The target is alkylmercury lyase from Actinomycetes.

Target sequence: MRAQLLYFDGCPNWHVADARLREALRMVGSDAKVERVLITTQEQAEHWAFHGSPSLLLDGQDPFAQPGAPVGLSCRLYRTANGVAGSPTMEELVAAIQSASSPQLAENGPQPTRAIRRSRRRSAPLSPL

Starting minibinder sequence: SELEEFLKNFKDEEVREMLREEFRKHPKLRKEIIEIYEQTPPEYRKDINAYIVWFIEELRKQQ

Folding the sequences together gives this model.
């Protein structure tokens, strides 16, 4: 999973979102690193579909996107469970990361259980011939 | 007042009244929005004005 924090340097709330995003990734056991992307021009804001600072992209998608949200060099407002803030809550970030990391599980029947550790670390047991 | 100085940045009286009412109902919202507005560089303030209006209108729909 790719995690990007888009920010406009004049909006101090990106520091809060950066810290929360890093902690949320650790809490869910993700090995994703946070890439910070500085937005300084209107052309960059349009290129990134930047809805204000801070914005988060998980695999290129904004999990907090709202239809009709303006694109531009401004600070962003989030409606959170705790009221209006400049960043999602820790709980909202954890939920967004889990949703982006876990494809919808709508399959019927038994599913092979795969630990993420198996894909990241491969312990080859001694295979008897 | 701080509120009335902030509201001067919006030319539409209907918008001013909407903001005034929502800020009266939600003092924390007023503080947070005014703080973010003041952090925005002056050359980009029309962008944040539009965002604030859009955000407050969306909030009112959900309440």
């Amino acid at each position: 999973m790719r995690a990007q924090l888009l920010y406009f340097d004049g909006c101090p709330n990106w520091h809060v979102a950066d810290a929360r995003l890093r902690e949320a990734l650790r809490m869910v056991g993700s090995d994703a690193k946070v890439e910070r992307v500085l937005i300084t021009t209107q052309e960059q804001a349009e290129h990134w579909a930047f809805h204000g600072s801070p914005s988060l992209l998980l695999d290129g998608q904004d999990p907090f996107a709202q239809p009709g949200a303006p694109v531009g060099l401004s600070c962003r407002l989030y409606r959170t469970a705790n009221g209006v803030a400049g960043s999602p809550t820790m709980e909202e970030l954890v939920a967004a990361i889990q949703s982006a990391s876990s494809p919808q599980l709508a399959e019927n029947g038994p599913q092979p259980t795969r630990a993420i550790r198996r894909s990241r670390r491969r312990s080859a047991p001694l295979s008897p011939l | 007042s701080e509120l009335e100085e902030f509201l001067k940045n919006f030319k539409d009286e209907e918008v001013r009244e909407m903001l005034r009412e929502e800020f009266r109902k939600h003092p924390k919202l007023r503080k947070e929005i005014i703080e973010i507005y003041e952090q925005t560089p002056p050359e980009y303030r029309k962008d944040i004005n539009a965002y604030i209006v859009w955000f407050i209108e969306e909030l009112r729909k959900q309440q």

All structures and binding outcomes here are computed predictions, not measurements.

The first mutant carries E32K, which seems to help predicted binding. In the binder's helix 3, E32 only grazes target V84 and A85, whereas K32 rests against target L77, perhaps because lysine's longer hydrocarbon stem suits this nonpolar patch. Elsewhere, binder D47 gains contact with target G72 and a hydrogen bond to the L73 backbone, while binder K28 and F55 lose target N82 and Y78, respectively. This mutant becomes the incumbent.

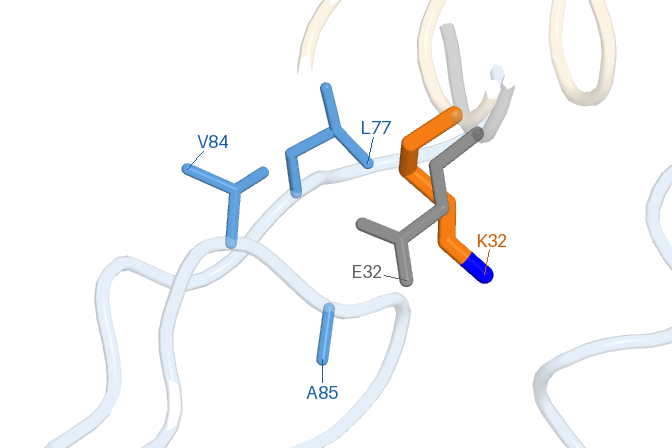
E32K beside target L77, V84 and A85, with the old side chain gray, the new one orange and target residues blue. Only one of the repeated predictions is pictured each time, with dashes for its possible hydrogen bonds; a bond that most other predictions lack is treated as absent in the text.

By the model's reckoning, I48Q binds far more weakly than the incumbent. I48, in binder helix 4, lies against target S74. A polar amide may be a poor substitute for that packing, but the mutant cannot be placed reliably, so its contacts are unknown.

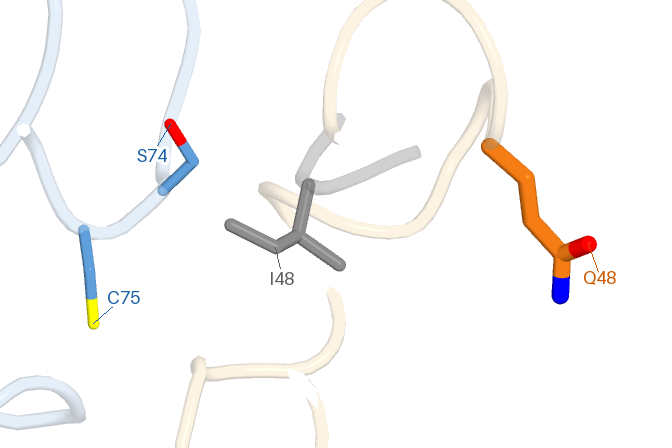
I48Q laid onto the earlier design's pose, near target S74 and C75.

For the Y51H mutant, predicted affinity declines sharply. Binder Y51, in helix 4, touches target P70, R76 and L77 and hydrogen-bonds to the L77 backbone. The histidine keeps P70 and bonds to the backbones of P70 and the target's own H51, but gives up R76 and L77. Binder K32 also leaves target L77. The new bonds apparently do not make up the loss.

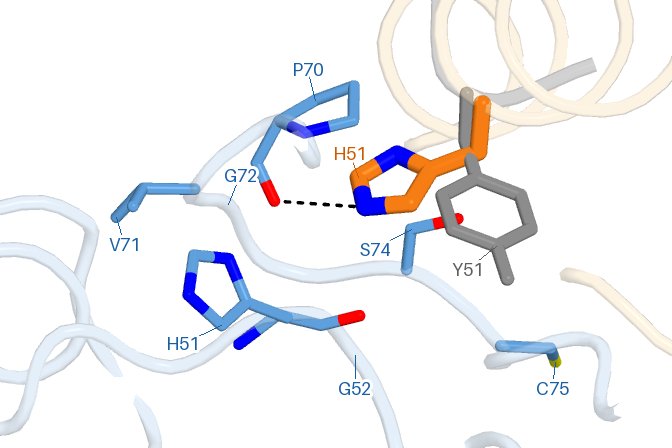
Binder replacement Y51H among target H51, P70, S74 and C75.

The binder is next altered by Y51W, and its modelled grip is greatly loosened. No dependable pose emerges. Tryptophan is bulkier than tyrosine and lacks its hydroxyl, so it may neither fit beside target P70 and R76 nor preserve the bond to L77.

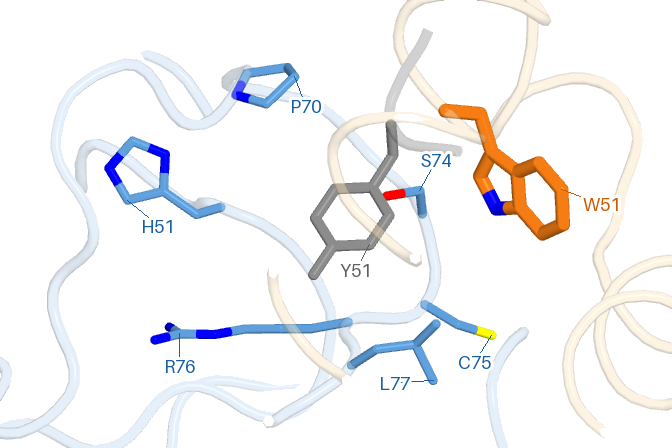
Y51W laid onto the earlier design's pose, with target H51, P70, R76 and L77.

Incorporating I33V/Y51T is expected to leave affinity about the same. In binder helix 3, V33 loses the contact I33 makes with target L77, while binder T51 trades all the tyrosine's contacts for a hydrogen bond to target S74. Binder D47 also releases target G72 and L73, though binder K32 moves to target V84 and binder F55 gains target Y78. The contacts do not explain why so much loss is tolerated. The incumbent stays.

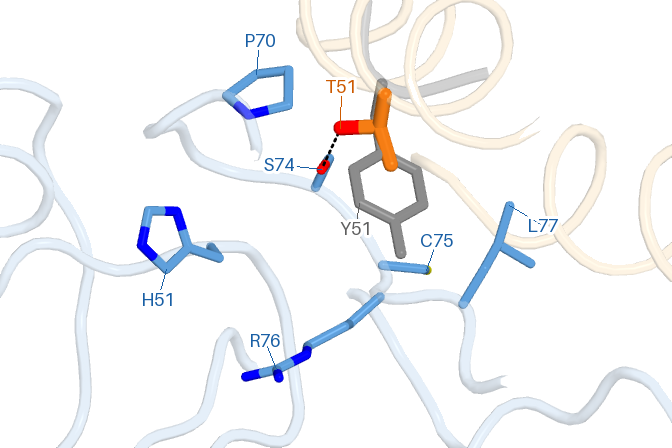
Y51T with target P70, S74, R76 and L77.

The replacement I33W seems to hurt predicted binding badly. Both side chains reach target L77, but with tryptophan, binder P41, Y51 and L59 lose their packing against target F8, L77 and R79, respectively. The large ring may keep its own contact at the expense of the wider fit.

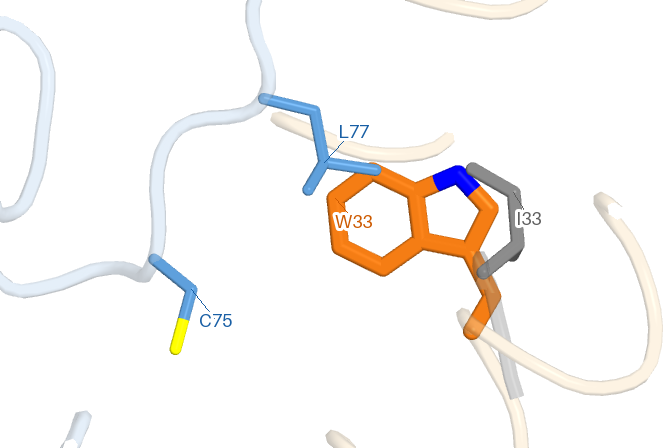
I33W next to target C75 and L77.

The model rates Y44L/E58D a much weaker binder than the incumbent. Y44, in a binder loop, sits against target F8 and L73, while E58 in helix 4 has no lasting target contact. Loss of the aromatic ring is the likelier cause, but the mutant has no reliable pose and neither replacement is tested alone.

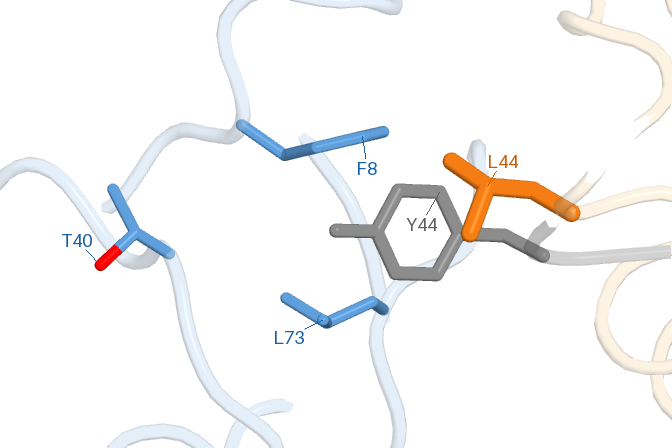
Y44L with target F8, T40 and L73.

For I48L/W54E, computed affinity falls steeply, and the binder's placement becomes uncertain. In the incumbent, I48 meets target S74, and W54 in helix 4 lies along target Q66, G68, A69 and P70, hydrogen-bonding to the G68 backbone. Glutamate offers neither the broad ring nor its hydrogen-bond donor, although the altered branching at position 48 may also contribute.

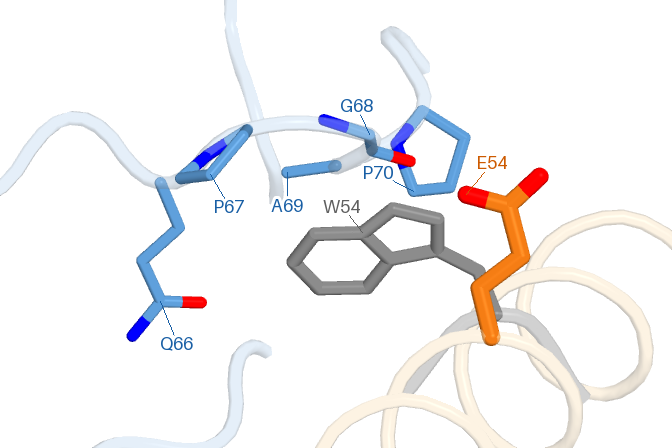
W54E beside the target stretch from Q66 to P70.

With L29V/D47N, the binder's predicted hold on the target tightens. V29 in helix 3 keeps the leucine's contact with target V84. N47 in helix 4 keeps the aspartate's bond to the target L73 backbone and packs against L73 instead of G72. A neutral amide may sit more comfortably there than a charge, but the replacements are not separated, and binder P41, I48 and L59 lose contacts. This mutant becomes the incumbent, with K32 retained.

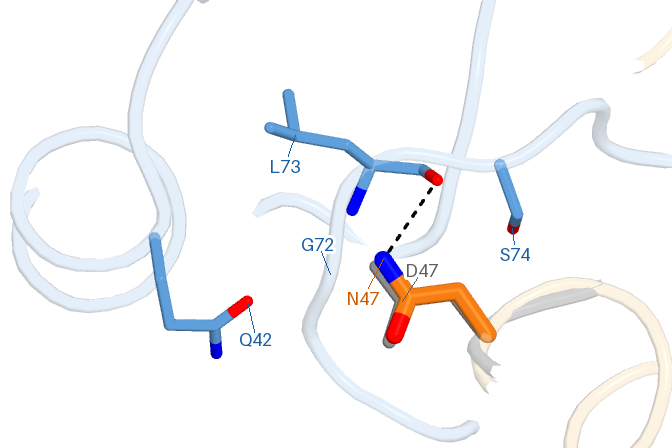
D47N among target Q42, G72, L73 and S74.

Incorporating Y51R is predicted to reduce affinity greatly. The arginine finds no stable partner in place of the tyrosine's contacts with target P70, R76 and L77. The whole binder shifts, and its N47 no longer packs against target L73, suggesting that this sequence fails to hold the earlier orientation.

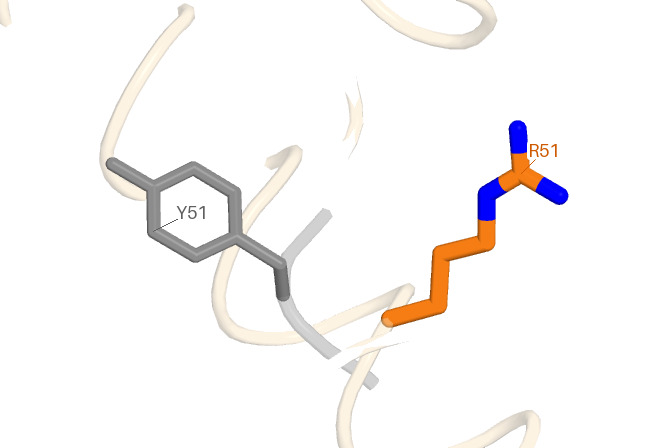
Y51R with the old binder laid onto the new pose and no target residue near enough to draw.

The pair V29G/I33F seems to hurt binding in the model. Binder G29 loses target V84, while binder F33 covers both V84 and L77, which I33 only brushes in the incumbent. Binder Y51 and L59 also gain contacts with target Q66 and R79. Glycine may destabilize helix 3, or the ring may crowd the interface, and this mutant cannot distinguish the two.

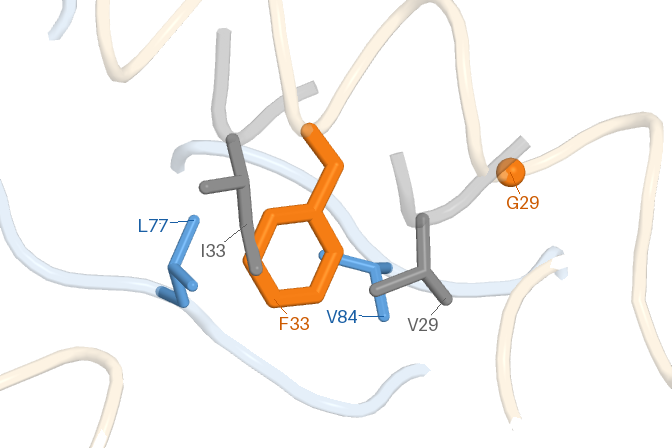
V29G/I33F with target L77 and V84.

By the model's estimate, F55I/Q62M is a far weaker binder than the incumbent. In binder helix 4, F55 spans target L77, R79 and V84, and Q62 hydrogen-bonds to R79. I55 holds none of these, and M62, lacking the amide, only skims R79. The binder moves, and its V29, I36 and Q39 lose contacts too, so one or both original residues probably anchor this end of the helix.

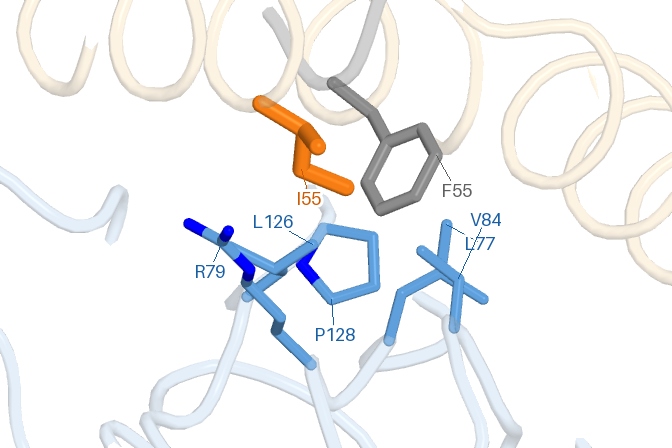
F55I with target L77, R79, V84, L126 and P128.

For Y51R/E57K, predicted affinity improves. Binder R51 gives up the tyrosine's hold on target L77 but hydrogen-bonds to target S74 and the backbones of H51, P70 and C75, while lying against H51, P70 and R76. Arginine's reach and multiple donors plausibly suit a loop lined with backbone carbonyls. Binder Q39, I48 and F55 also gain target N13, S74 and Y78, respectively.

Y51R alone fares very poorly on the same incumbent, so E57K makes the difference between the two mutants. Yet position 57, in helix 4, makes no steady target contact before or after. A change in overall charge or helix behavior might favor this pose, but the contacts do not say. Both replacements pass into the new incumbent.

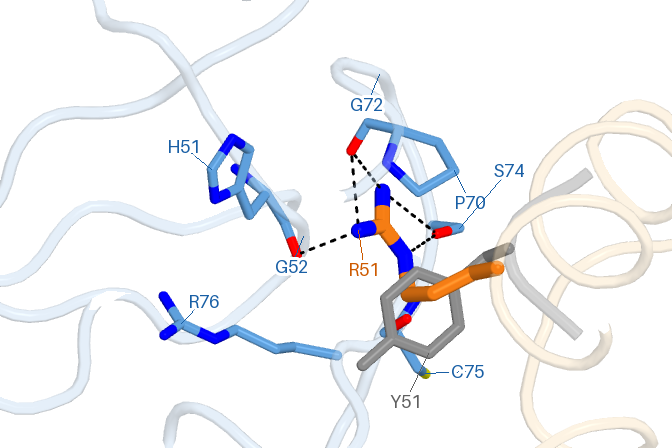
Binder replacement Y51R among target H51, P70, S74, C75 and R76.

The binder is then altered by N47D/A50K, and its computed grip slackens severely. Where N47 bonds to and packs against target L73, D47 only brushes target Q42, L73 and S74. Position 50, also in helix 4, scarcely reaches target P70 as either residue. This fits a preference for asparagine at 47, though the lysine may share the blame.

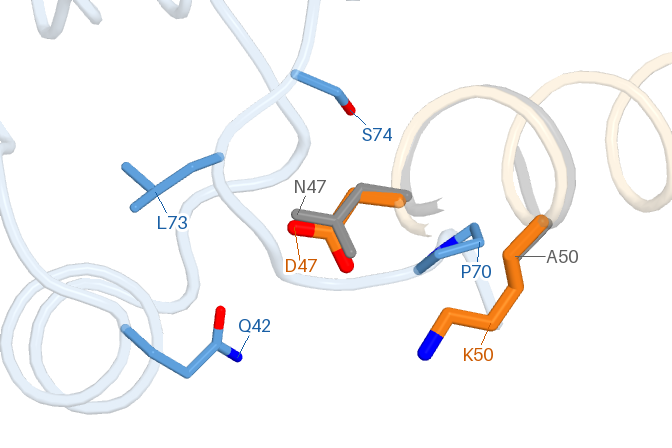
N47D/A50K with target Q42, P70, L73 and S74.

Introducing W54T/L59D is expected to cut affinity heavily. Binder T54 keeps only target P70, losing the rest of the tryptophan's packing and its bond to G68. In helix 4, D59 exchanges the leucine's packing against target R79 for a salt bridge, while binder Q62 loses its bond to R79 and binder I36 and R51 lose some packing. The new charge pair apparently cannot offset these losses.

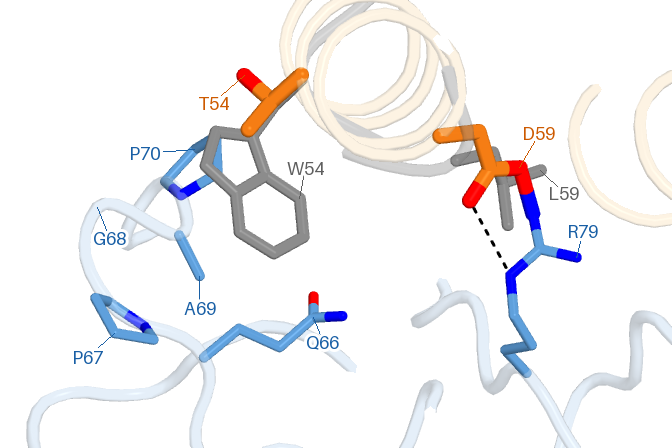
W54T/L59D with target Q66 to P70 and R79.

The replacement N47Y seems to hurt predicted binding severely. Binder Y47 leans on target Q42 and L73 but lacks the asparagine's hydrogen bond to the L73 backbone. A short polar group appears more useful here than added ring surface.

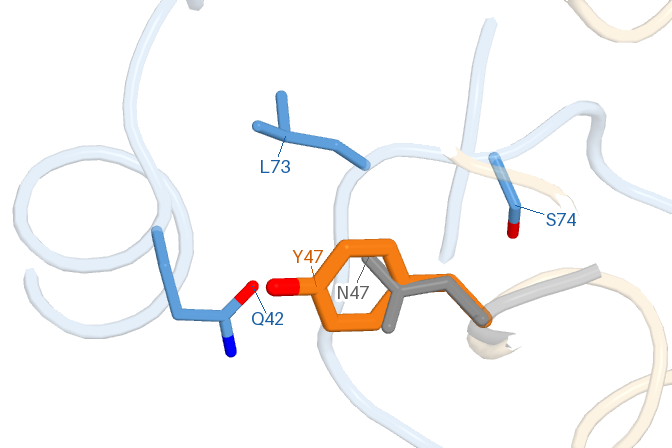
N47Y beside target Q42, L73 and S74.

The best design overall is the last incumbent, L29V/K32-bearing and completed by Y51R/E57K. Its full set of replacements is L29V/E32K/D47N/Y51R/E57K, and it is predicted to bind far better than the start, through a confidently modelled interface.

Final sequence: SELEEFLKNFKDEEVREMLREEFRKHPKVRKKIIEIYEQTPPEYRKNINARIVWFIKELRKQQ

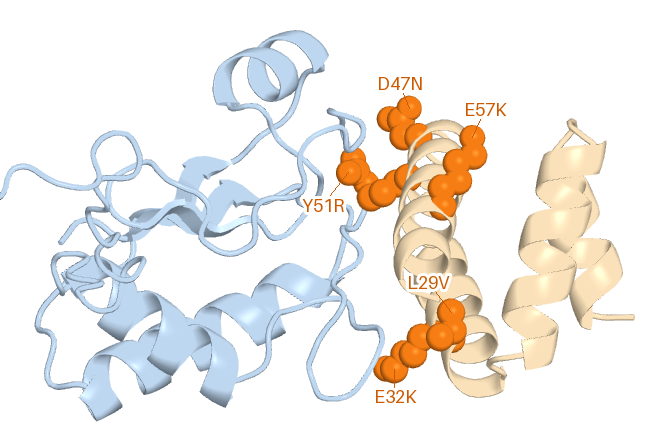
The whole final complex, with the target pale blue, the binder pale orange and side chains that differ from the start as orange spheres.

The predictions favor a binder that follows the target's loops from Q66 to A85, covering their nonpolar patches and hydrogen-bonding to their backbone. Helix 4 carries most of this interface. It does best with a small neutral amide at 47 for target L73, isoleucine at 48 by target S74, tryptophan at 54 along target Q66 to P70, and phenylalanine at 55 over target L77 to R79 and V84. Arginine at 51 supplies a network of backbone bonds, but is favored only alongside K57. Binder L59 and Q62 hold target R79.

From helix 3, V29, K32 and I36 offer aliphatic surface to target C75, L77, V84 and A85, and Q39 meets target P12 and N13. In the binder loop, P41 and the aromatic Y44 cover target F8.

The predictions disfavor tryptophan at binder position 33, tyrosine at 47, glutamine at 48, and histidine or tryptophan at 51. They also argue against glycine at 29 and against removing the rings at 44, 54 and 55, though that evidence comes only from paired replacements.